# Swapping side chains on a minibinder for a Post-SET domain-containing protein

The starting design is a 63-residue minibinder that lays two helices against its target, a Post-SET domain-containing protein. All structures and binding effects here are computed, and would need experiments to confirm them.

Target: MGAREERLGANEALFREVNEHVAEVAEQFIAGESPMEFSCECGDGACVEKIAMTVDEYEAVRAKATQFAVVPGHEVPDIERVVERHPNYLVIEKQDPDAEEVARETDPRT

Starting design: LKTMKHFVKLVRRLKKNGMSDRVLNSIKRMLVRLFRKVLKKIFGSKRERERFERAFVRELAKI

In silico complex, binder last:
Amino acid sequence: MGAREERLGANEALFREVNEHVAEVAEQFIAGESPMEFSCECGDGACVEKIAMTVDEYEAVRAKATQFAVVPGHEVPDIERVVERHPNYLVIEKQDPDAEEVARETDPRT
Amino acid sequence: LKTMKHFVKLVRRLKKNGMSDRVLNSIKRMLVRLFRKVLKKIFGSKRERERFERAFVRELAKI
Repeated sequence: MGAREERLGANEALFREVNEHVAEVAEQFIAGESPMEFSCECGDGACVEKIAMTVDEYEAVRAKATQFAVVPGHEVPDIERVVERHPNYLVIEKQDPDAEEVARETDPRT
Repeated sequence: LKTMKHFVKLVRRLKKNGMSDRVLNSIKRMLVRLFRKVLKKIFGSKRERERFERAFVRELAKI
């Protein structure tokens, strides 16, 4: 596994873990509110961007361990493809076998 | 209140995994904003909401 792909995957997994906690709390306490803030789940470990998504929108991304929500322009086209385009976020899917493995291994839901 | 403990634990784990102080502080601020919303659903008293929010901010500052 390349060091770049491993680092990208590790960063994405950490941001996804943040968002899992946000979604869990929002489901318990804030259902029916305006869109919530979620962290951009890109591989840039210095990313401080946030995405406005509802819990339902975030849960749809989480249906697949290899999909992540990112700010438009934060995708890495050589190892990911954009599977959904929204005004405020993209849903990307990891294409590289090593990136897919990291995404599945770090998925808190499986 | 479980919520606060879970967020503190999360932030500690992020720091252990090498996130910079800048990224950690960005996430801390986001979690505080979320916690404020949670407190509004739980407590009618502004004093109690502010008390719990300050405690959360204090705990995060230790990280």

The binder's first helix follows a target helix, setting F7, L10 and L14 along target L14, V18, H21 and V25. After a loop carrying M19, its second helix touches that same target helix, the strand around target E37, and nearby loops. Residues below belong to the binder unless marked as the target's. Each design is compared with the parent, the best design so far.

## M30→G

Q: Were the binder to carry M30→G, how would it fare against the parent?

A: Worse, by prediction. In the second helix, M30 rests against target E37, F38 and K50, whereas glycine only grazes target E37. Removing the side chain probably leaves this strand surface uncovered, so methionine stays.

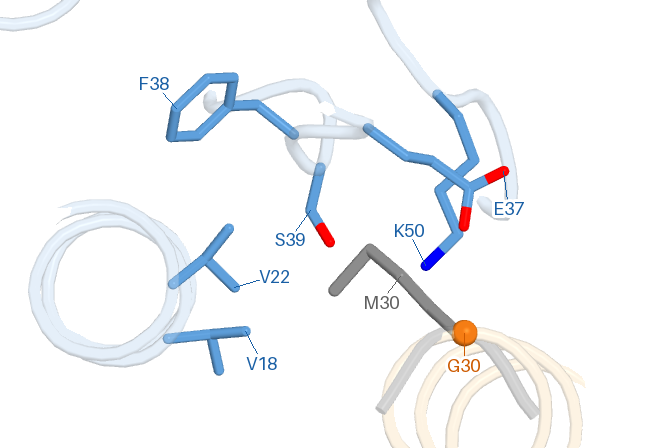
M30→G near target E37, F38 and K50, with the old side chain gray, the new one orange and target residues blue. In every panel, a dashed line is a polar contact in that particular model; the description keeps to bonds found in a majority of the models.

## K37→L

Q: Would the K37→L design bind more weakly than the parent, or more strongly?

A: Probably neither; the two are predicted to be roughly equal. This second-helix position trades target I30 for target M36, perhaps an even exchange of nonpolar contacts. The swap is not kept.

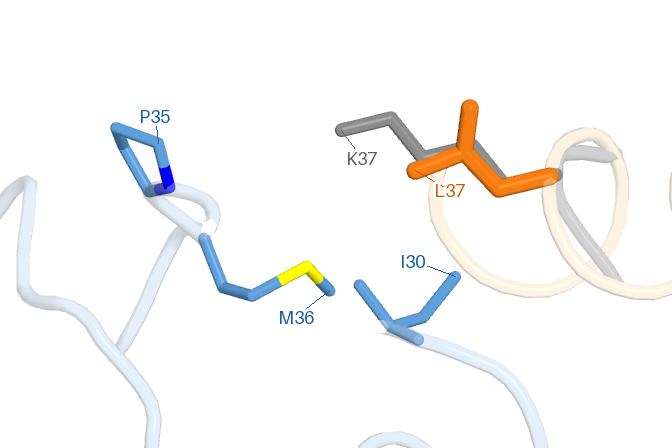
K37→L beside target I30, P35 and M36.

## R13→S

Q: Does R13→S improve or worsen binding?

A: Neither; it looks neutral in the model. R13, in the first helix, forms a salt bridge with target E17, which serine hardly reaches. The bridge seems to contribute little, and the parent stands.

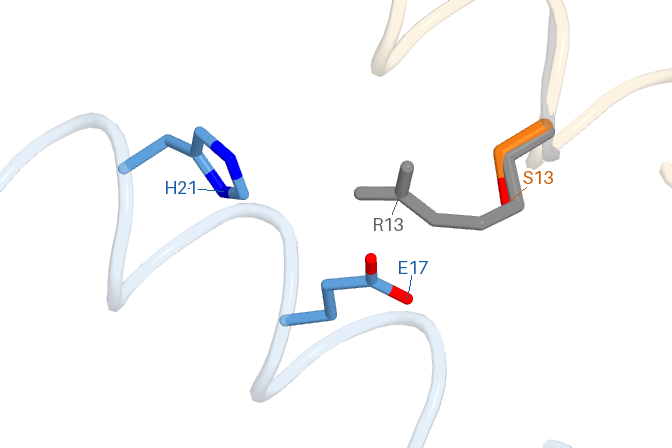
R13→S beside target E17 and H21.

## R13→E

Q: Could R13→E boost the binder's hold on the target?

A: No, predicted binding stays level. Glutamate finds no lasting partner, and L10 loses target V18. Even reversing the charge is tolerated, again suggesting that the bridge to target E17 is dispensable. The parent is unchanged.

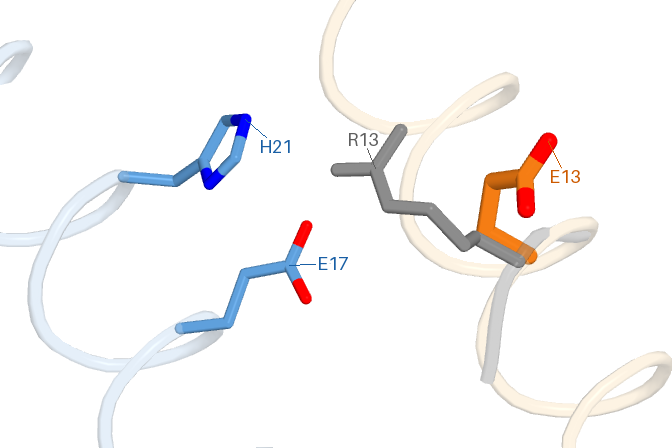
R13→E beside target E17 and H21.

## M19→L + I27→W

Q: Can you tell whether M19→L + I27→W improves affinity?

A: It does not; computed affinity drops. In the loop, L19 keeps target L14 but exchanges target F15 for G45. In the second helix, W27 keeps target V18, adds target F15 and hydrogen-bonds to target S39.

Although V23 gains target V48, it loses target F15, while F7 loses target H21 and M30 loses target F38. The bulky ring may unsettle its neighbours, but neither swap is tested alone. Both are dropped.

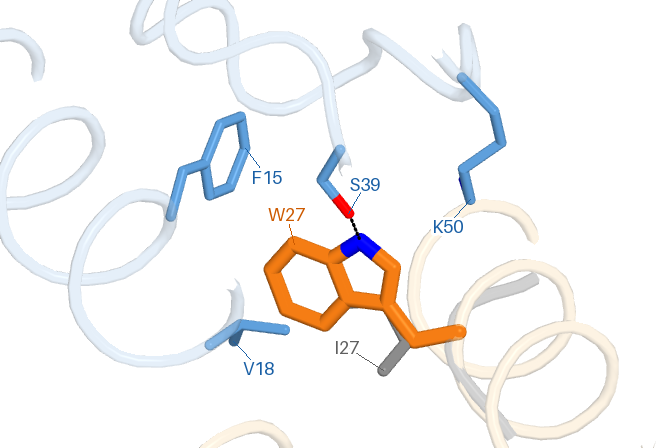
I27→W among target F15, V18, S39 and K50.

## F43→L

Q: Does F43→L make the binder less effective?

A: No, it is expected to be about equally effective. Neither side chain at this loop position makes lasting contact with the target, which may be why. F43 stays.

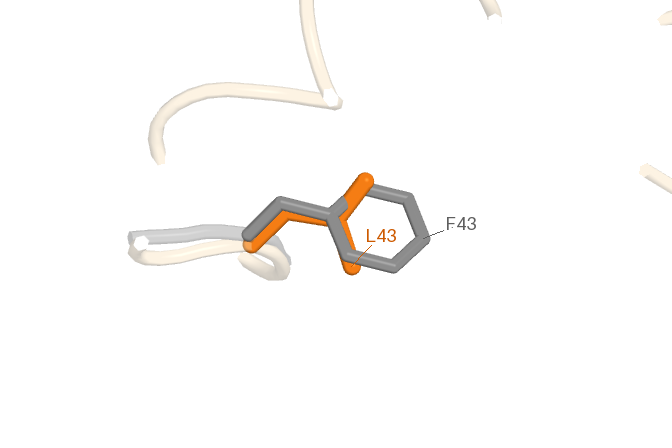
F43→L, with no target residue close enough to draw.

## L34→N

Q: How would a binder carrying L34→N compare with the parent?

A: It is predicted to fare better. L34, in the second helix, leans on target V22 and V25. Asparagine instead lies against target M36 and E37 and hydrogen-bonds to the latter's backbone. A short amide plausibly suits the strand's available backbone groups.

Nearby, R33 settles against target E37, K37 hydrogen-bonds to the backbone of target P35, and V38 reaches target I30. Farther off, N17 loses target L14 and M19 loses target F15. This design becomes the parent.

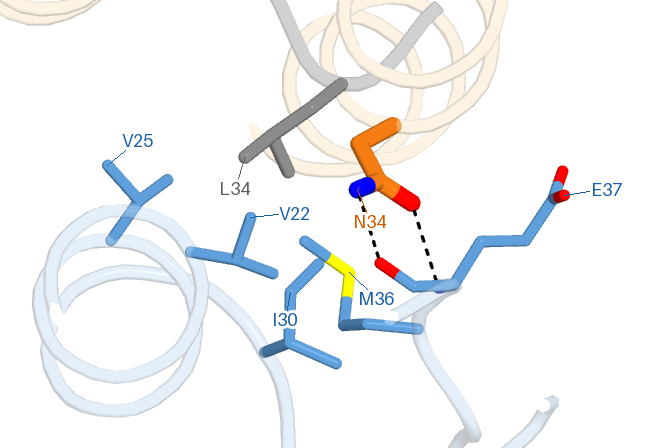
L34→N among target V22, V25, M36 and E37.

## L14→S

Q: Would L14→S make binding weaker or stronger?

A: Weaker, the model suggests. This first-helix leucine meets target L14 and V18, while serine only brushes target V18. N17 and M19 regain their lost contacts, but that apparently cannot replace leucine's hydrophobic cover. Leucine stays.

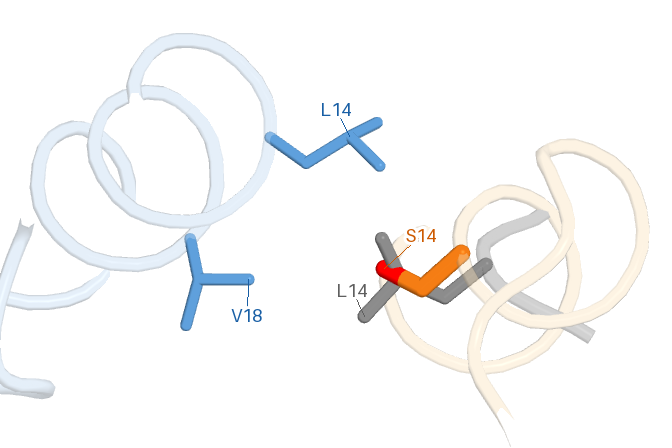
Binder L14→S facing target L14 and V18.

## H6→K + R13→Y

Q: Does H6→K + R13→Y help or hurt binding?

A: It helps, by prediction. Both positions lie in the first helix. H6 scarcely reaches target H21, whereas K6 forms a salt bridge with target E24. Y13 gives up the bridge to target E17 and rests on target L14. N17 regains target L14, M19 regains target F15, and V38 loses target I30.

The new charge pair, the added nonpolar contact or both could be responsible. Both swaps join N34 in the new parent.

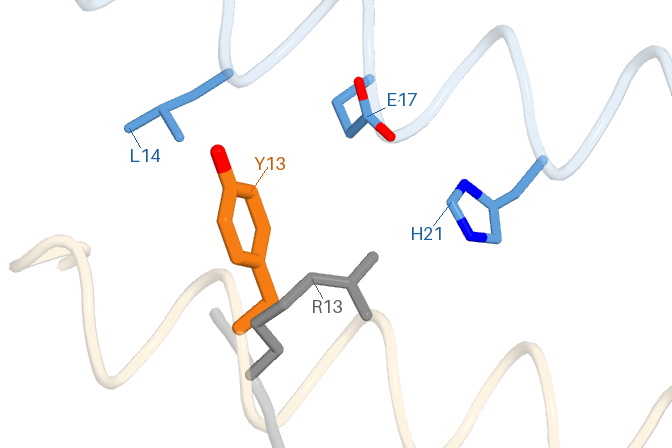
R13→Y near target L14, E17 and H21.

## I27→V

Q: Could I27→V tighten binding?

A: No, modelled binding stays level. Valine is one carbon smaller but still meets target V18, which seems sufficient. The parent keeps isoleucine.

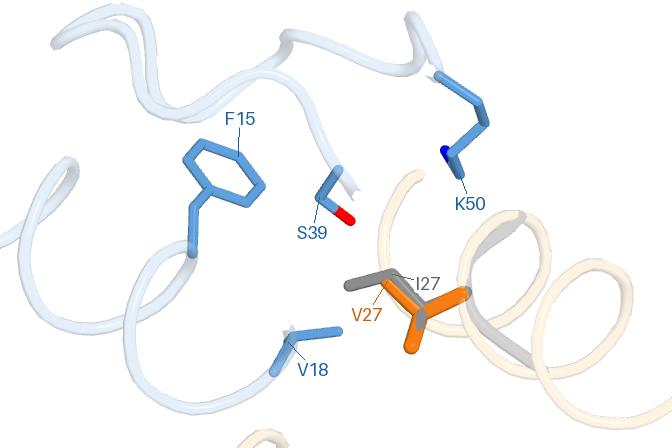
I27→V among target F15, V18, S39 and K50.

## N34→M

Q: Would you expect N34→M to raise affinity?

A: No, predicted affinity falls. Methionine touches target V22, V25, A26 and M36, but the backbone hydrogen bond to target E37 disappears, and R33 no longer nestles against that residue. More hydrophobic contact seems a poor trade for the fit along the strand. N34 stays.

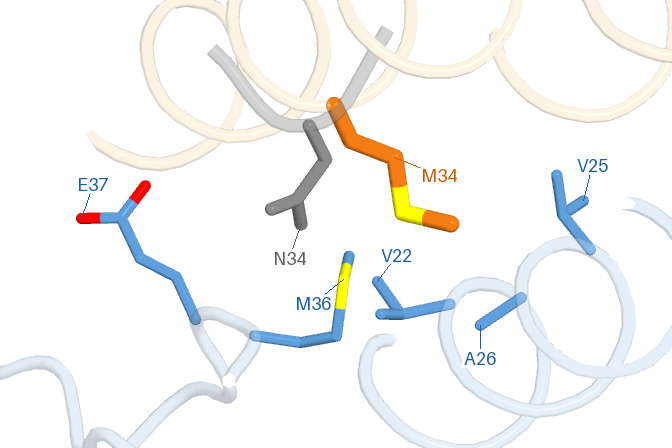
N34→M among target V22, V25, A26, M36 and E37.

## L10→I + I27→W

Q: Does L10→I + I27→W render the binder less effective?

A: Yes, far less effective in the prediction. In the first helix, I10 retains target V18 and H21 but loses target E17. W27 reaches beyond target V18 to S39 and K50.

As in the earlier tryptophan design, F7 loses target H21 and V23 loses target F15. That repetition suggests crowding by the ring, though I10 may share the blame. Neither swap is kept.

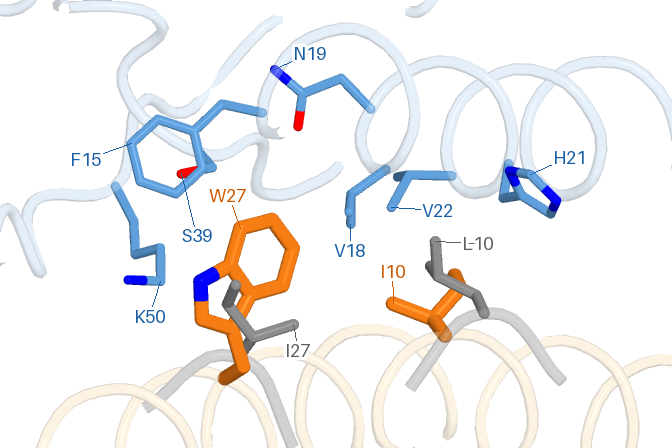
L10→I + I27→W near target F15, V18, H21, S39 and K50.

## V23→Q

Q: Were the binder to carry V23→Q, how would it fare?

A: Far worse than the parent, as computed. Early in the second helix, V23 sits against target F15 and A46. Glutamine keeps both and hydrogen-bonds to the backbone of target G45, A46 and C47, while binder L14 loses target L14. Burying a longer, polar side chain may cost more than those bonds repay. Valine stays.

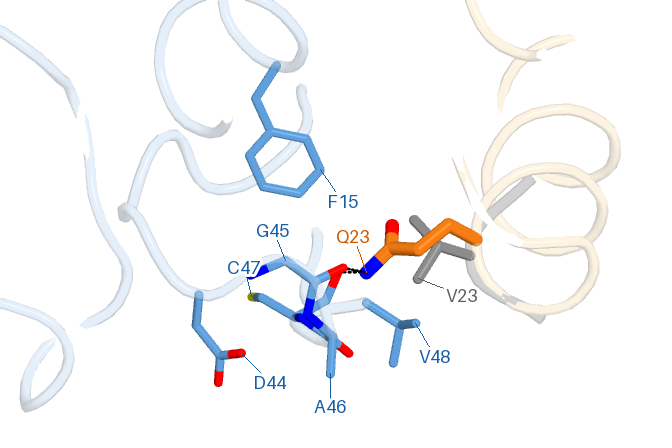
V23→Q beside target F15, G45, A46 and C47.

## K6→H + N34→L

Q: Would the K6→H + N34→L design bind more weakly or more strongly?

A: Much more weakly, by prediction. H6 gives up the salt bridge to target E24 and merely skims target H21. L34 keeps target M36 and returns to target V22 and V25, losing the backbone bond to target E37. K37's bond to target P35 goes too. This fits the earlier preference for asparagine, although the swaps' shares are unknown. The parent stands.

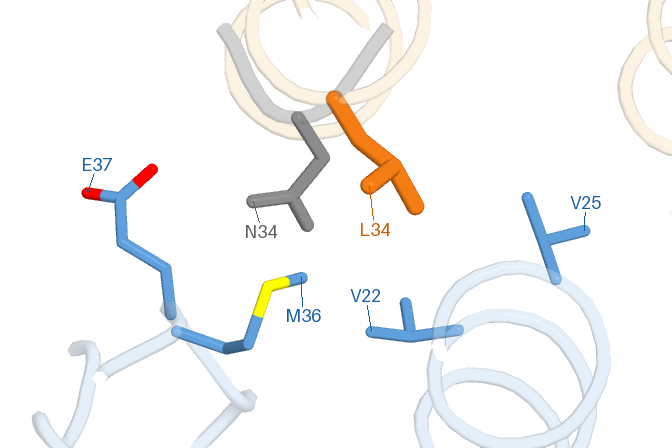
N34→L among target V22, V25, M36 and E37.

## N34→K

Q: Does N34→K improve or worsen binding?

A: It greatly worsens predicted binding. Lysine keeps target M36 and E37, including the backbone bond, and adds target V22. Yet T3, M30 and R33 lose their close fit against target V25, F38 and E37, respectively. The bond alone seems insufficient, and lysine's length or charge may disturb the interface. N34 stays.

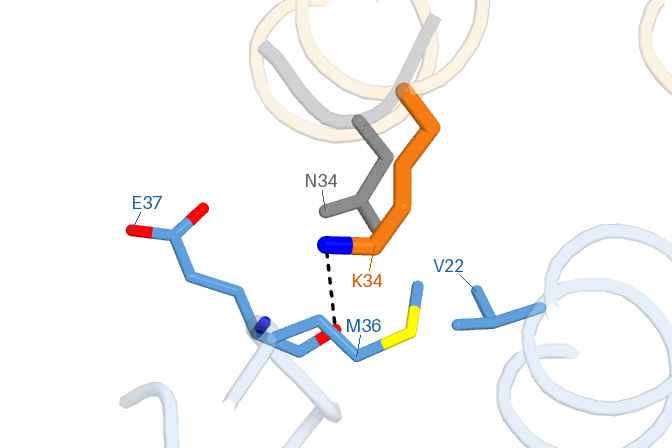
N34→K beside target V22, M36 and E37.

## F7→H

Q: Could F7→H strengthen the binder's grip?

A: No, it is expected to reduce binding. In the first helix, F7 spans target H21 and V25, while histidine keeps only target H21. Although V38 regains target I30, the smaller, more polar ring probably covers the target helix less well. F7 stays.

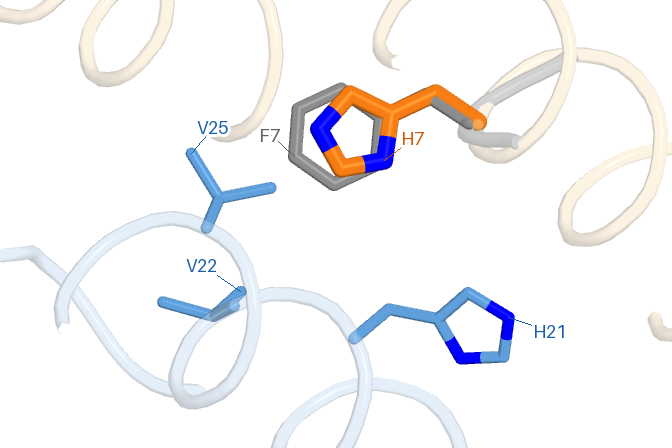
F7→H near target H21, V22 and V25.

## L14→W + N34→L

Q: Can you say whether L14→W + N34→L improves affinity?

A: It does not; computed affinity drops sharply. W14 keeps target V18 and hydrogen-bonds to target E17, but leaves target L14, as does Y13. L10 loses target E17 and V18. Meanwhile, L34 again trades the backbone bond for target V22 and V25. Disruption along either helix could contribute, and both swaps are dropped.

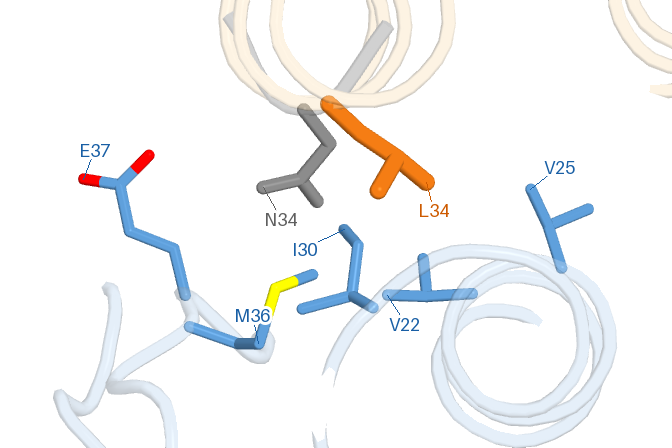
N34→L among target V22, V25, I30, M36 and E37.

## M30→Q + R33→H

Q: Does M30→Q + R33→H leave the binder less effective?

A: No, it is modelled as about equally effective. Q30 loses target F38 but keeps target E37 and K50, hydrogen-bonding to target S39 and the backbone of target E37. One turn along the second helix, H33 still touches target E37 but without the salt bridge, and V38 gains target V25. Gains and losses may cancel, and the parent stands.

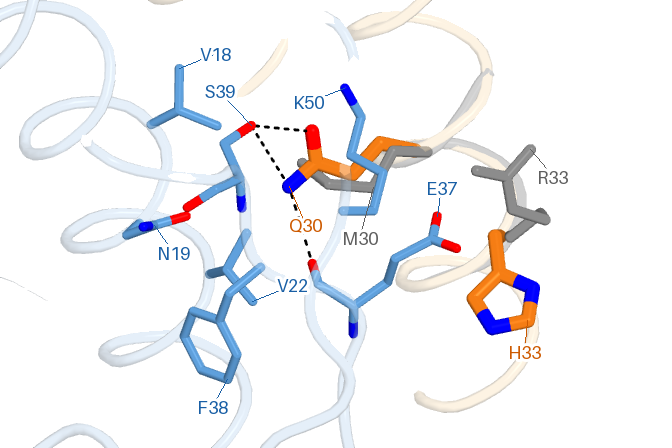
M30→Q + R33→H near target E37, F38, S39 and K50.

## What this target wants

The best design carries H6→K + R13→Y + L34→N. It is predicted to bind far better than the start, with a confidently modelled interface.

Final design: LKTMKKFVKLVRYLKKNGMSDRVLNSIKRMLVRNFRKVLKKIFGSKRERERFERAFVRELAKI

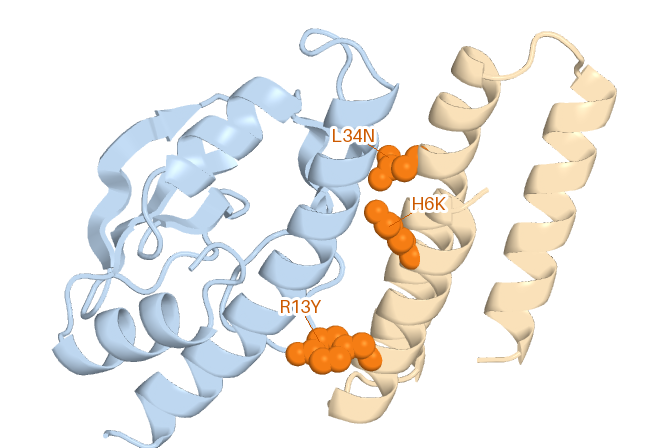
The final complex, with the target pale blue, the binder pale orange and side chains that differ from the start as orange spheres.

Along the target helix, the predictions favor hydrophobic side chains that fit without crowding: phenylalanine at binder position 7, leucine at 14, valine at 23, and isoleucine or valine at 27. K6 and Y13 are favored as a pair, facing target E24 and L14. Along the target strand, they favor a side chain long enough to reach it from position 30, and the short, neutral asparagine at 34 over leucine, methionine or lysine.

They disfavor glycine at 30, serine at 14, histidine at 7 and glutamine at 23. Tryptophan at 14 or 27 also looks risky, though it appears only alongside other swaps. In these models, a new hydrogen bond seems worthwhile only when the surrounding fit largely survives.